# Designing a nanobody against a DUF45 domain-containing protein

The target is a DUF45 domain-containing protein from Thermoprotei.

Target sequence: MRDRSLESFKEVIKKILDAYRLQLGVDEDVKIKIRRYRTRAAFSNIKTKTIYINKELLDLGEETLKYLILHELIHIKLNTKYHNGEFHSILSRFISPEEITIIRRNISERLLKIKS

Starting nanobody, numbered sequentially along its chain: DVQLVESGGGLVNPGGSLRLSCAASGRTFDVLDMGWFRQAPGKEREFVVAIGLLGTTYDAVSLEGRFTISRDNAKNTVYLQINSLRPEDTAVYYCASGLLLRGSRYRVAGGYNYWGQGTLVTVSS

This is the structural model for those sequences.
């Protein structure tokens, strides 16, 4: 994944976001910001409808990128930071628990490496 | 609403190579995951290869790496390079696209939403 530019990732991320927005019925604009973080994979500001993605995770593969965008968009859709039953119900329509486990392990391993 | 048109099929000799193309048109092309399947007469449709949005590829292990997928987003086109052709590769080859496919779903026909009409590859025996 080396040599893929940040601009190339931004273009793909916008398309992924818009596809998930369509499937979830999220009509309002949602902003994407890509920043470096030491301890966080992604997060959202529900009030400003902004999703923040850790730049250090972009090269972990397509499954990780899709997961991060989807995960944060569900928080915006449900207007809550909690991982309640509805959150998990929506998420499971798109990605299996086994796949999530693998993705989260890869994220954790990368974040530990960044801290060192 | 995505339309897929395959081309490049034909009659080839064993050991030869062939490159198939799949031209896609539609609204969300840049977020489409793409795959190739094939179906020999009297057999079930079989997964061949797939490629994701960032270029990650997924191969059928039984095909031993003889099939290579690539994509050109500027041309809205996906390619299938078939090398070391064998008579058992004779089949109709189908291009397929899916929206936001996940891991194991790349390898299953049910994961794909749009299908081309297919292009026939015949390897002489």
């Amino acid at each position: 994944m080396r040599d893929r530019s940040l601009e190339s990732f931004k273009e793909v991320i916008k398309k992924i976001l818009d596809a998930y927005r369509l499937q979830l019925g999220v009509d309002e604009d949602v902003k994407i910001k890509i920043r470096r973080y030491r301890t966080r994979a992604a997060f959202s500001n529900i009030k400003t409808k902004t999703i923040y993605i850790n730049k250090e995770l972009l090269d972990l593969g397509e499954e990780t990128l899709k997961y991060l965008i989807l995960h944060e968009l569900i928080h915006i859709k449900l207007n809550t930071k909690y991982h309640n039953g509805e959150f998990h119900s929506i998420l499971s329509r798109f990605i299996s628990p086994e796949e999530i486990t693998i993705i989260r392990r890869n994220i954790s391993e990368r974040l530990l490496k960044i801290k060192s | 609403d995505v339309q897929l048109v395959e081309s490049g099929g034909g009659l080839v000799n064993p050991g030869g190579s062939l490159r198939l193309s799949c031209a896609a048109s539609g609204r969300t092309f840049d977020v489409l995951d793409m795959g190739w399947f094939r179906q020999a007469p009297g057999k079930e449709r079989e997964f061949v290869v797939a490629i994701g949005l960032l270029g990650t590829t997924y191969d059928a292990v039984s095909l031993e790496g003889r099939f290579t997928i690539s994509r050109d987003n500027a041309k809205n086109t996906v390619y299938l390079q078939i090398n070391s052709l064998r008579p058992e590769d004779t089949a109709v080859y189908y291009c397929a696209s899916g929206l936001l496919l996940r891991g194991s779903r790349y390898r299953v026909a049910g994961g794909y939403n749009y299908w081309g009409q297919g292009t026939l590859v015949t390897v002489s025996s």

Every structure and every shift in binding here is computed, not measured.

## CDR3 and the flank of CDR1

Does the R102L variant gain or lose predicted affinity compared with the starting design? It gains a great deal and becomes the best design so far. In the binder's CDR3, Arg102 lies against the target's Phe94 and Ile95 and hydrogen-bonds to the Phe94 backbone. Leucine gives up that bond and nestles against Glu63, Lys66 and Ile95, while the binder's Arg105 picks up a bond to the target's Arg93 backbone. A compact, uncharged side chain seems to suit this spot, perhaps by covering the hydrocarbon stems of the charged residues.

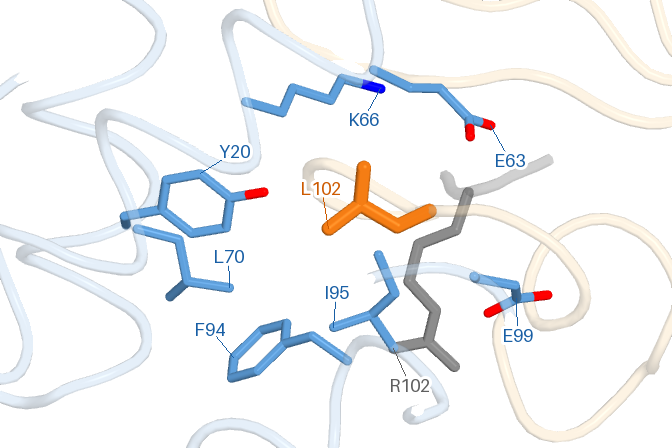
R102L, with the old side chain gray, the new one orange, and target residues including Glu63, Lys66, Phe94 and Ile95 blue. Each close-up shows one of several predicted models, with close polar atoms joined by dashes; the discussion ignores those that don't recur across predictions.

What about F29S+V108G: a predicted gain, loss or wash? A gain, and both changes are carried forward. Neither position, in CDR1 and CDR3 respectively, touches the target steadily before or after, and the binder's Asp30 and Val31 actually let go of the target's Lys15. The contacts do not explain the improvement, and neither change can be credited alone.

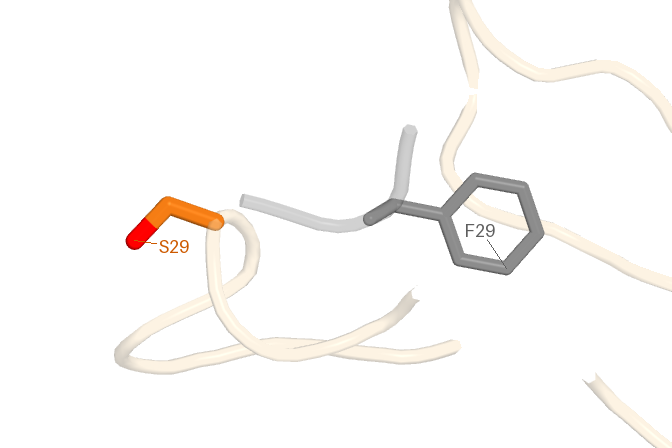
F29S, with the old binder laid onto the new pose and no target residue close enough to draw.

Does L53M+L100Y sacrifice predicted binding strength? Yes, heavily, so it is dropped. In CDR2, Met53 keeps a backbone bond to the target's Glu62 but shifts from Val12 to Lys15. In CDR3, Leu100 rests on the target's Ile16, Ala19, Tyr20 and Lys66, whereas Tyr100 leaves Ile16 and Lys66, reaches Gln23 and Phe94, and bonds to the Ala19 backbone. Either rearrangement could be costly.

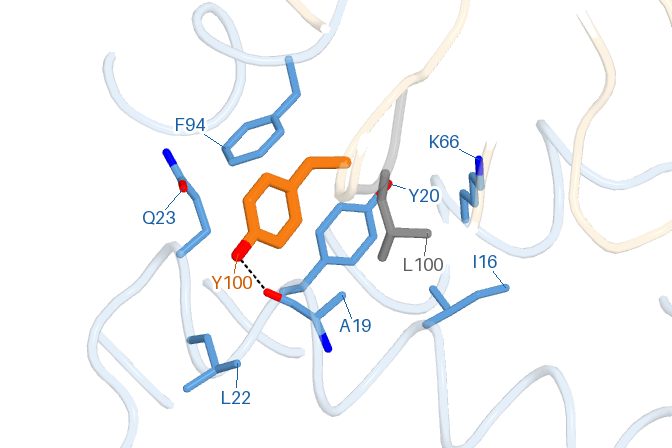
L100Y beside target residues including Ile16, Ala19, Tyr20, Gln23 and Phe94.

Does L100Y alone gain or lose modelled affinity against the best design so far? It loses, though less than the pair did, suggesting that L53M added to the damage. Tyrosine again abandons the target's Ile16 and Lys66, and a hydrogen bond to Gln23 does not compensate. Its long, flat ring probably fits this hydrophobic patch less well, so leucine stays.

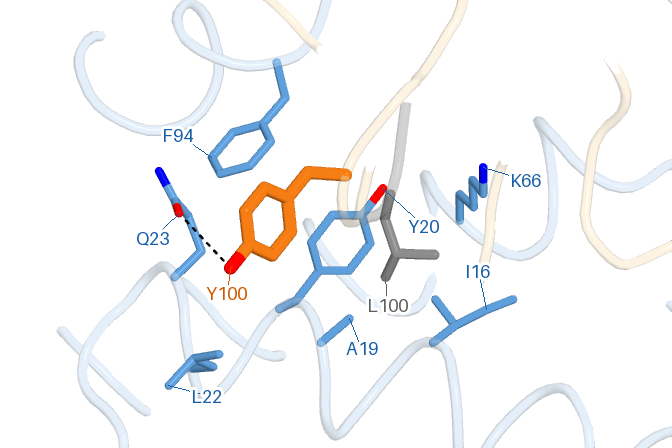
L100Y with the target's Ile16, Ala19, Tyr20, Gln23, Lys66 and Phe94.

Is A109V a gain, a loss or a wash in the model? A wash, and it is not kept. Neither alanine nor valine at this CDR3 position makes steady contact with the target, so the extra bulk presumably has nothing to grip.

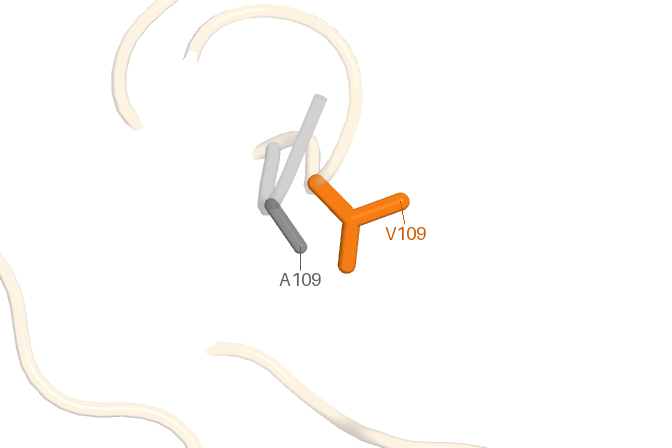
A109V, with no target residue near enough to be drawn.

## Around the target's Glu62, Glu63 and Lys66

Does G55Y cost any predicted strength? No, strength is roughly preserved, and Gly55 stays. This CDR2 glycine makes a backbone hydrogen bond with the target's Glu62, whereas tyrosine only grazes that residue. The bond appears dispensable here, and the ring finds no new partner.

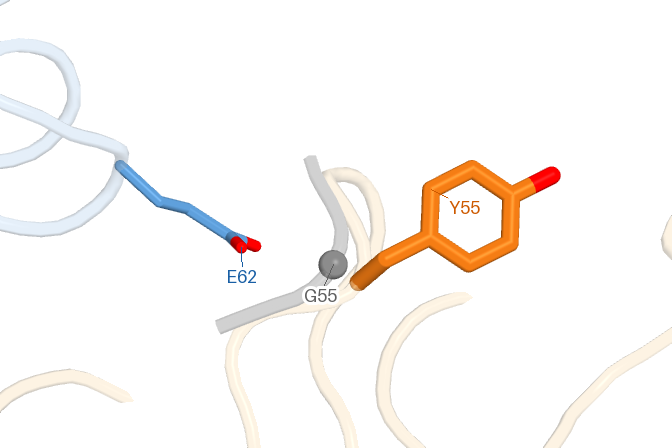
G55Y next to the target's Glu62.

Which way does D33P+G103A move the computed affinity? Sharply down, and the pair is discarded. Proline in CDR1 removes Asp33's salt bridge to the target's Lys66, along with its like-charge encounter with Glu62. Alanine in CDR3 loses Gly103's backbone bond to Glu63, and the binder's Thr56 and Arg105 also lose hydrogen bonds. Both new residues restrict the backbone and might distort their loops, but their effects cannot be separated.

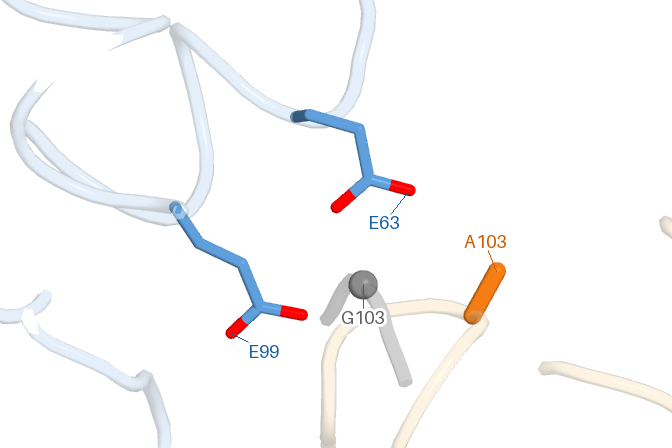
G103A with the target's Glu63 and Glu99.

A quick check on L100M: predicted gain, loss or wash? A loss, so Leu100 remains. Methionine touches the same target residues, Ile16, Ala19, Tyr20 and Lys66, and adds a backbone bond to Tyr20, so the contacts offer no clear explanation. Leucine's branched shape may simply fit better than either a flexible chain or a ring.

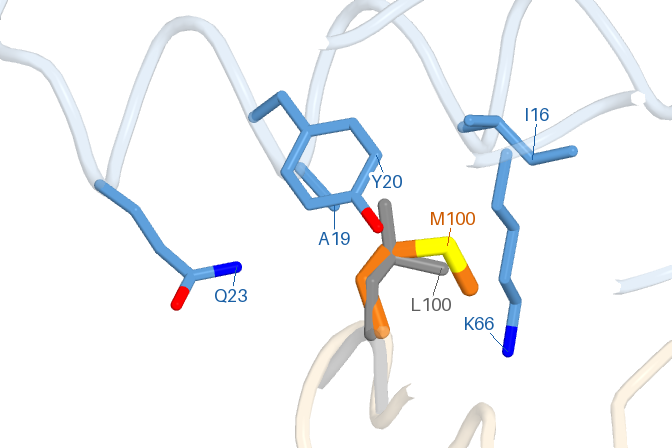
L100M among the target's Ile16, Ala19, Tyr20, Gln23 and Lys66.

Does L102R, which restores the original residue, sacrifice modelled strength? Yes, and leucine is retained. Arginine recovers its bond to the target's Phe94 backbone and leans on Glu99, but gives up the packing against Glu63, Lys66 and Ile95. The binder's Ser104 and Arg105 each lose a hydrogen bond too. This supports the idea that leucine both fills the site and helps seat the neighbouring stretch of CDR3.

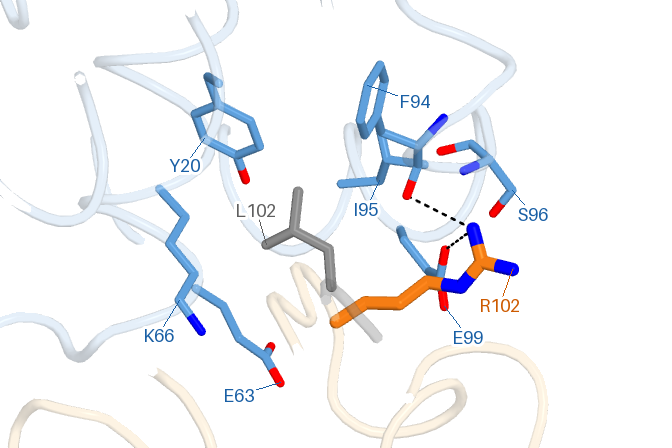
L102R amid target residues including Glu63, Lys66, Phe94, Ile95 and Glu99.

Does Y58N gain or lose predicted affinity relative to the best design so far? It loses and is set aside. Tyr58 in CDR2 both lies against the target's Glu63 and hydrogen-bonds to it, while asparagine makes no steady contact. Asparagine can donate a hydrogen bond too, but is probably too short to deliver it here.

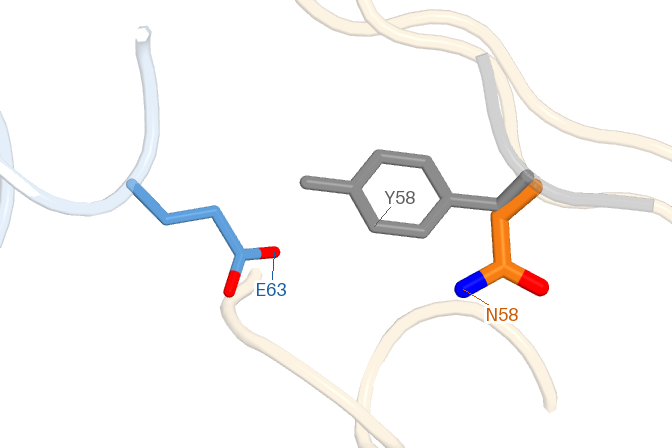
Y58N and the target's Glu63.

And T56R+R105E: does the model call it a gain, a loss or a wash? A large loss, so neither change survives. Thr56 in CDR2 presses against the target's Glu62 and hydrogen-bonds to it, and arginine trades all this for a salt bridge with Glu63. In CDR3, Arg105 bonds to the backbone of the target's Ser92 and Arg93 and rests on Phe94, while glutamate holds on to nothing. The binder's Ser104 also releases Glu99. A negative side chain is poorly suited to backbone carbonyls, though either change could be responsible.

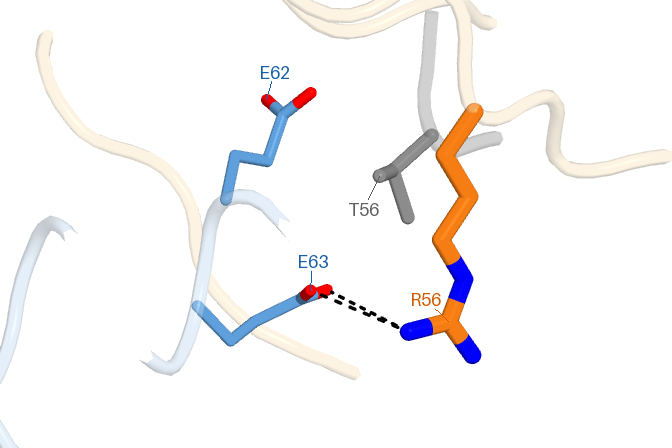
T56R beside the target's Glu62 and Glu63.

Does the conservative change D33E give up predicted strength? Yes, and Asp33 stays. Glutamate keeps both the salt bridge to the target's Lys66 and the uncomfortable closeness to Glu62, but the binder's Thr56 loses its backbone bond to Glu62. The extra length may disturb this crowded cluster of charges.

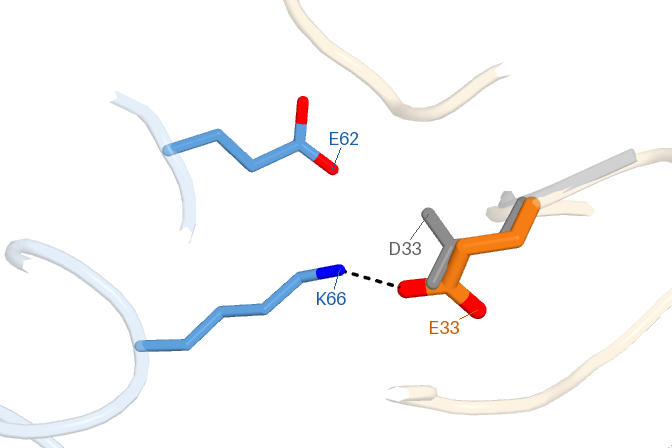
D33E with the target's Glu62 and Lys66.

Does L53M+T56H raise or lower the expected affinity? It lowers it, and the pair is dropped. Met53 again moves from the target's Val12 to Lys15. His56 keeps the backbone bond to Glu62 but loses threonine's side-chain bond and leans on Glu63 instead. Both replacements for Thr56 drift toward Glu63, although neither is tested alone.

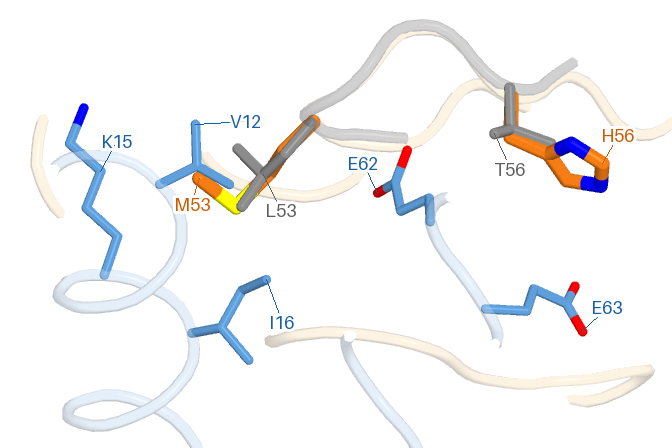
L53M+T56H with the target's Val12, Lys15, Ile16, Glu62 and Glu63.

## The CDR loops across the target's helices

How does G55R+R105W come out in the prediction: gain, loss or wash? A loss, and it is not carried forward. Arg55 gives up glycine's bond to the target's Glu62 and brings a positive charge near Arg4. Trp105 still rests on the target's Phe94 and bonds to its backbone, but loses arginine's bonds to Ser92 and Arg93. Since G55Y shed the Glu62 bond harmlessly, repulsion or the change at 105 seems the likelier cause.

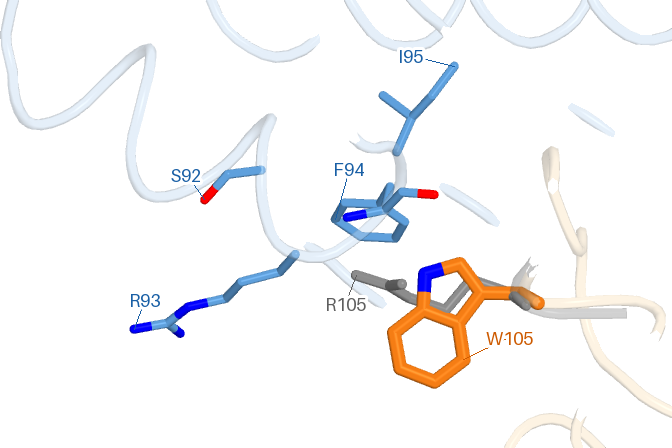
R105W beside the target's Ser92, Arg93, Phe94 and Ile95.

Does G52S sacrifice predicted binding strength? No, strength improves, making this the best design so far. Gly52 in CDR2 only brushes the target's Glu62, whereas serine hydrogen-bonds to it. The surroundings shift as well: the binder's Leu32 meets Ala19, and Leu54 settles against Lys15 and Ile16. Leu53 loses its backbone bond to Glu62, and Asp33 parts from both Glu62 and Lys66. A small hydroxyl, better hydrophobic packing and relief from repulsion plausibly outweigh the lost salt bridge.

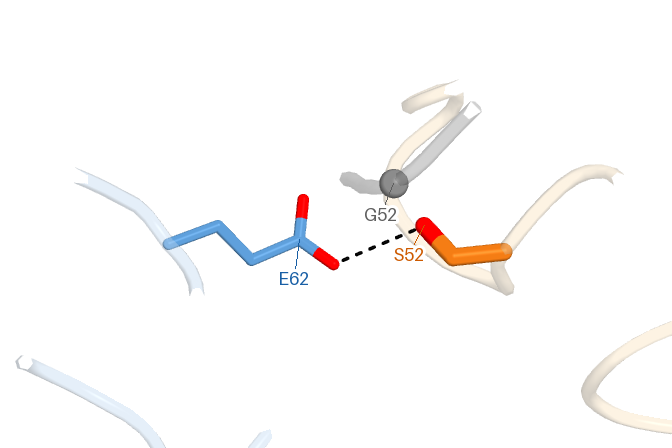
G52S next to the target's Glu62.

Does L32Y gain or lose computed affinity against this updated design? It loses, so Leu32 stays in CDR1. Both side chains rest on the target's Ala19, leaving the result unexplained by contacts. The larger, more polar tyrosine finds no additional partner.

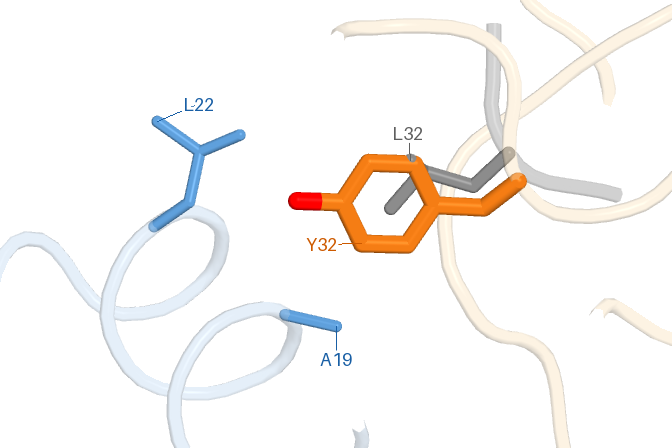
L32Y with the target's Ala19 and Leu22.

Is Y58F+Y106F a predicted gain, loss or wash? A large loss, and both tyrosines are kept. Removing their hydroxyls ends the hydrogen bonds from Tyr58 to the target's Glu63 and from Tyr106, in CDR3, to Lys66. The phenylalanines hardly reach the target, and the binder's Leu32 slips off Ala19. The hydroxyls appear to matter, though their separate shares are unknown.

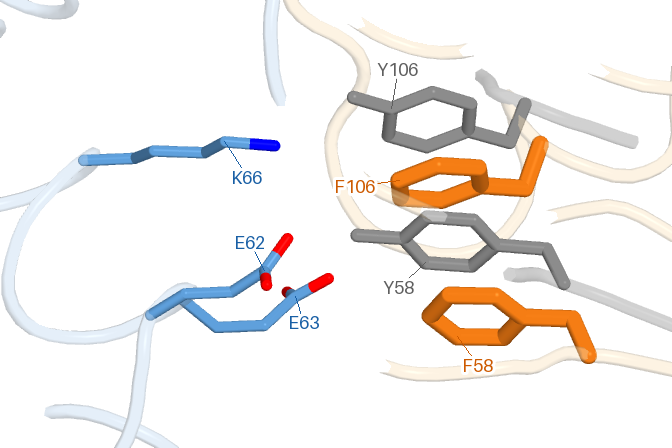
Y58F+Y106F with the target's Glu62, Glu63 and Lys66.

## The interface as a whole

The best design overall carries F29S+G52S+R102L+V108G. It is predicted to bind far better than the starting nanobody, with a confidently modelled interface.

Final sequence: DVQLVESGGGLVNPGGSLRLSCAASGRTSDVLDMGWFRQAPGKEREFVVAISLLGTTYDAVSLEGRFTISRDNAKNTVYLQINSLRPEDTAVYYCASGLLLLGSRYRGAGGYNYWGQGTLVTVSS

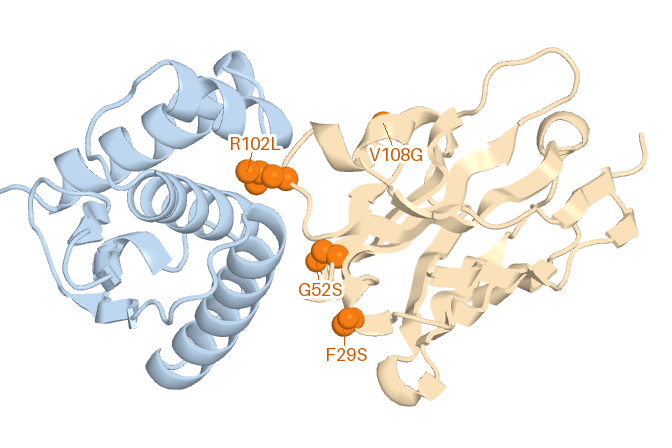
The final complex, with the target pale blue, the binder pale orange, and side chains that differ from the start as orange spheres.

So what does this target want from a binder? The predictions favor leucine on its nonpolar surfaces. The clearest cases are the binder's Leu102, against Glu63, Lys66, Phe94 and Ile95, and Leu100, against Ile16, Ala19, Tyr20 and Lys66. Leu32 adds cover on Ala19, while Leu54 and Leu99, never varied, pack along the same target helix.

Around the target's charged residues, the predictions favor hydroxyl groups with the right reach: the binder's short Ser52 and Thr56 at Glu62, Ser104 at Glu99, and the longer Tyr58 and Tyr106 at Glu63 and Lys66. Gly103 and Arg105 are also worth keeping, for their bonds to Glu63 and to the Ser92 and Arg93 backbone. Of these polar positions, only 52 and 58 are tested singly.

The predictions argue against arginine at binder position 102, tyrosine or methionine at 100, tyrosine at 32, asparagine at 58, glutamate at 33, and removing both tyrosine hydroxyls. Extra bulk at 55 or 109 brings no modelled benefit. On this surface, a well-fitting side chain seems to count for more than simply adding another polar contact.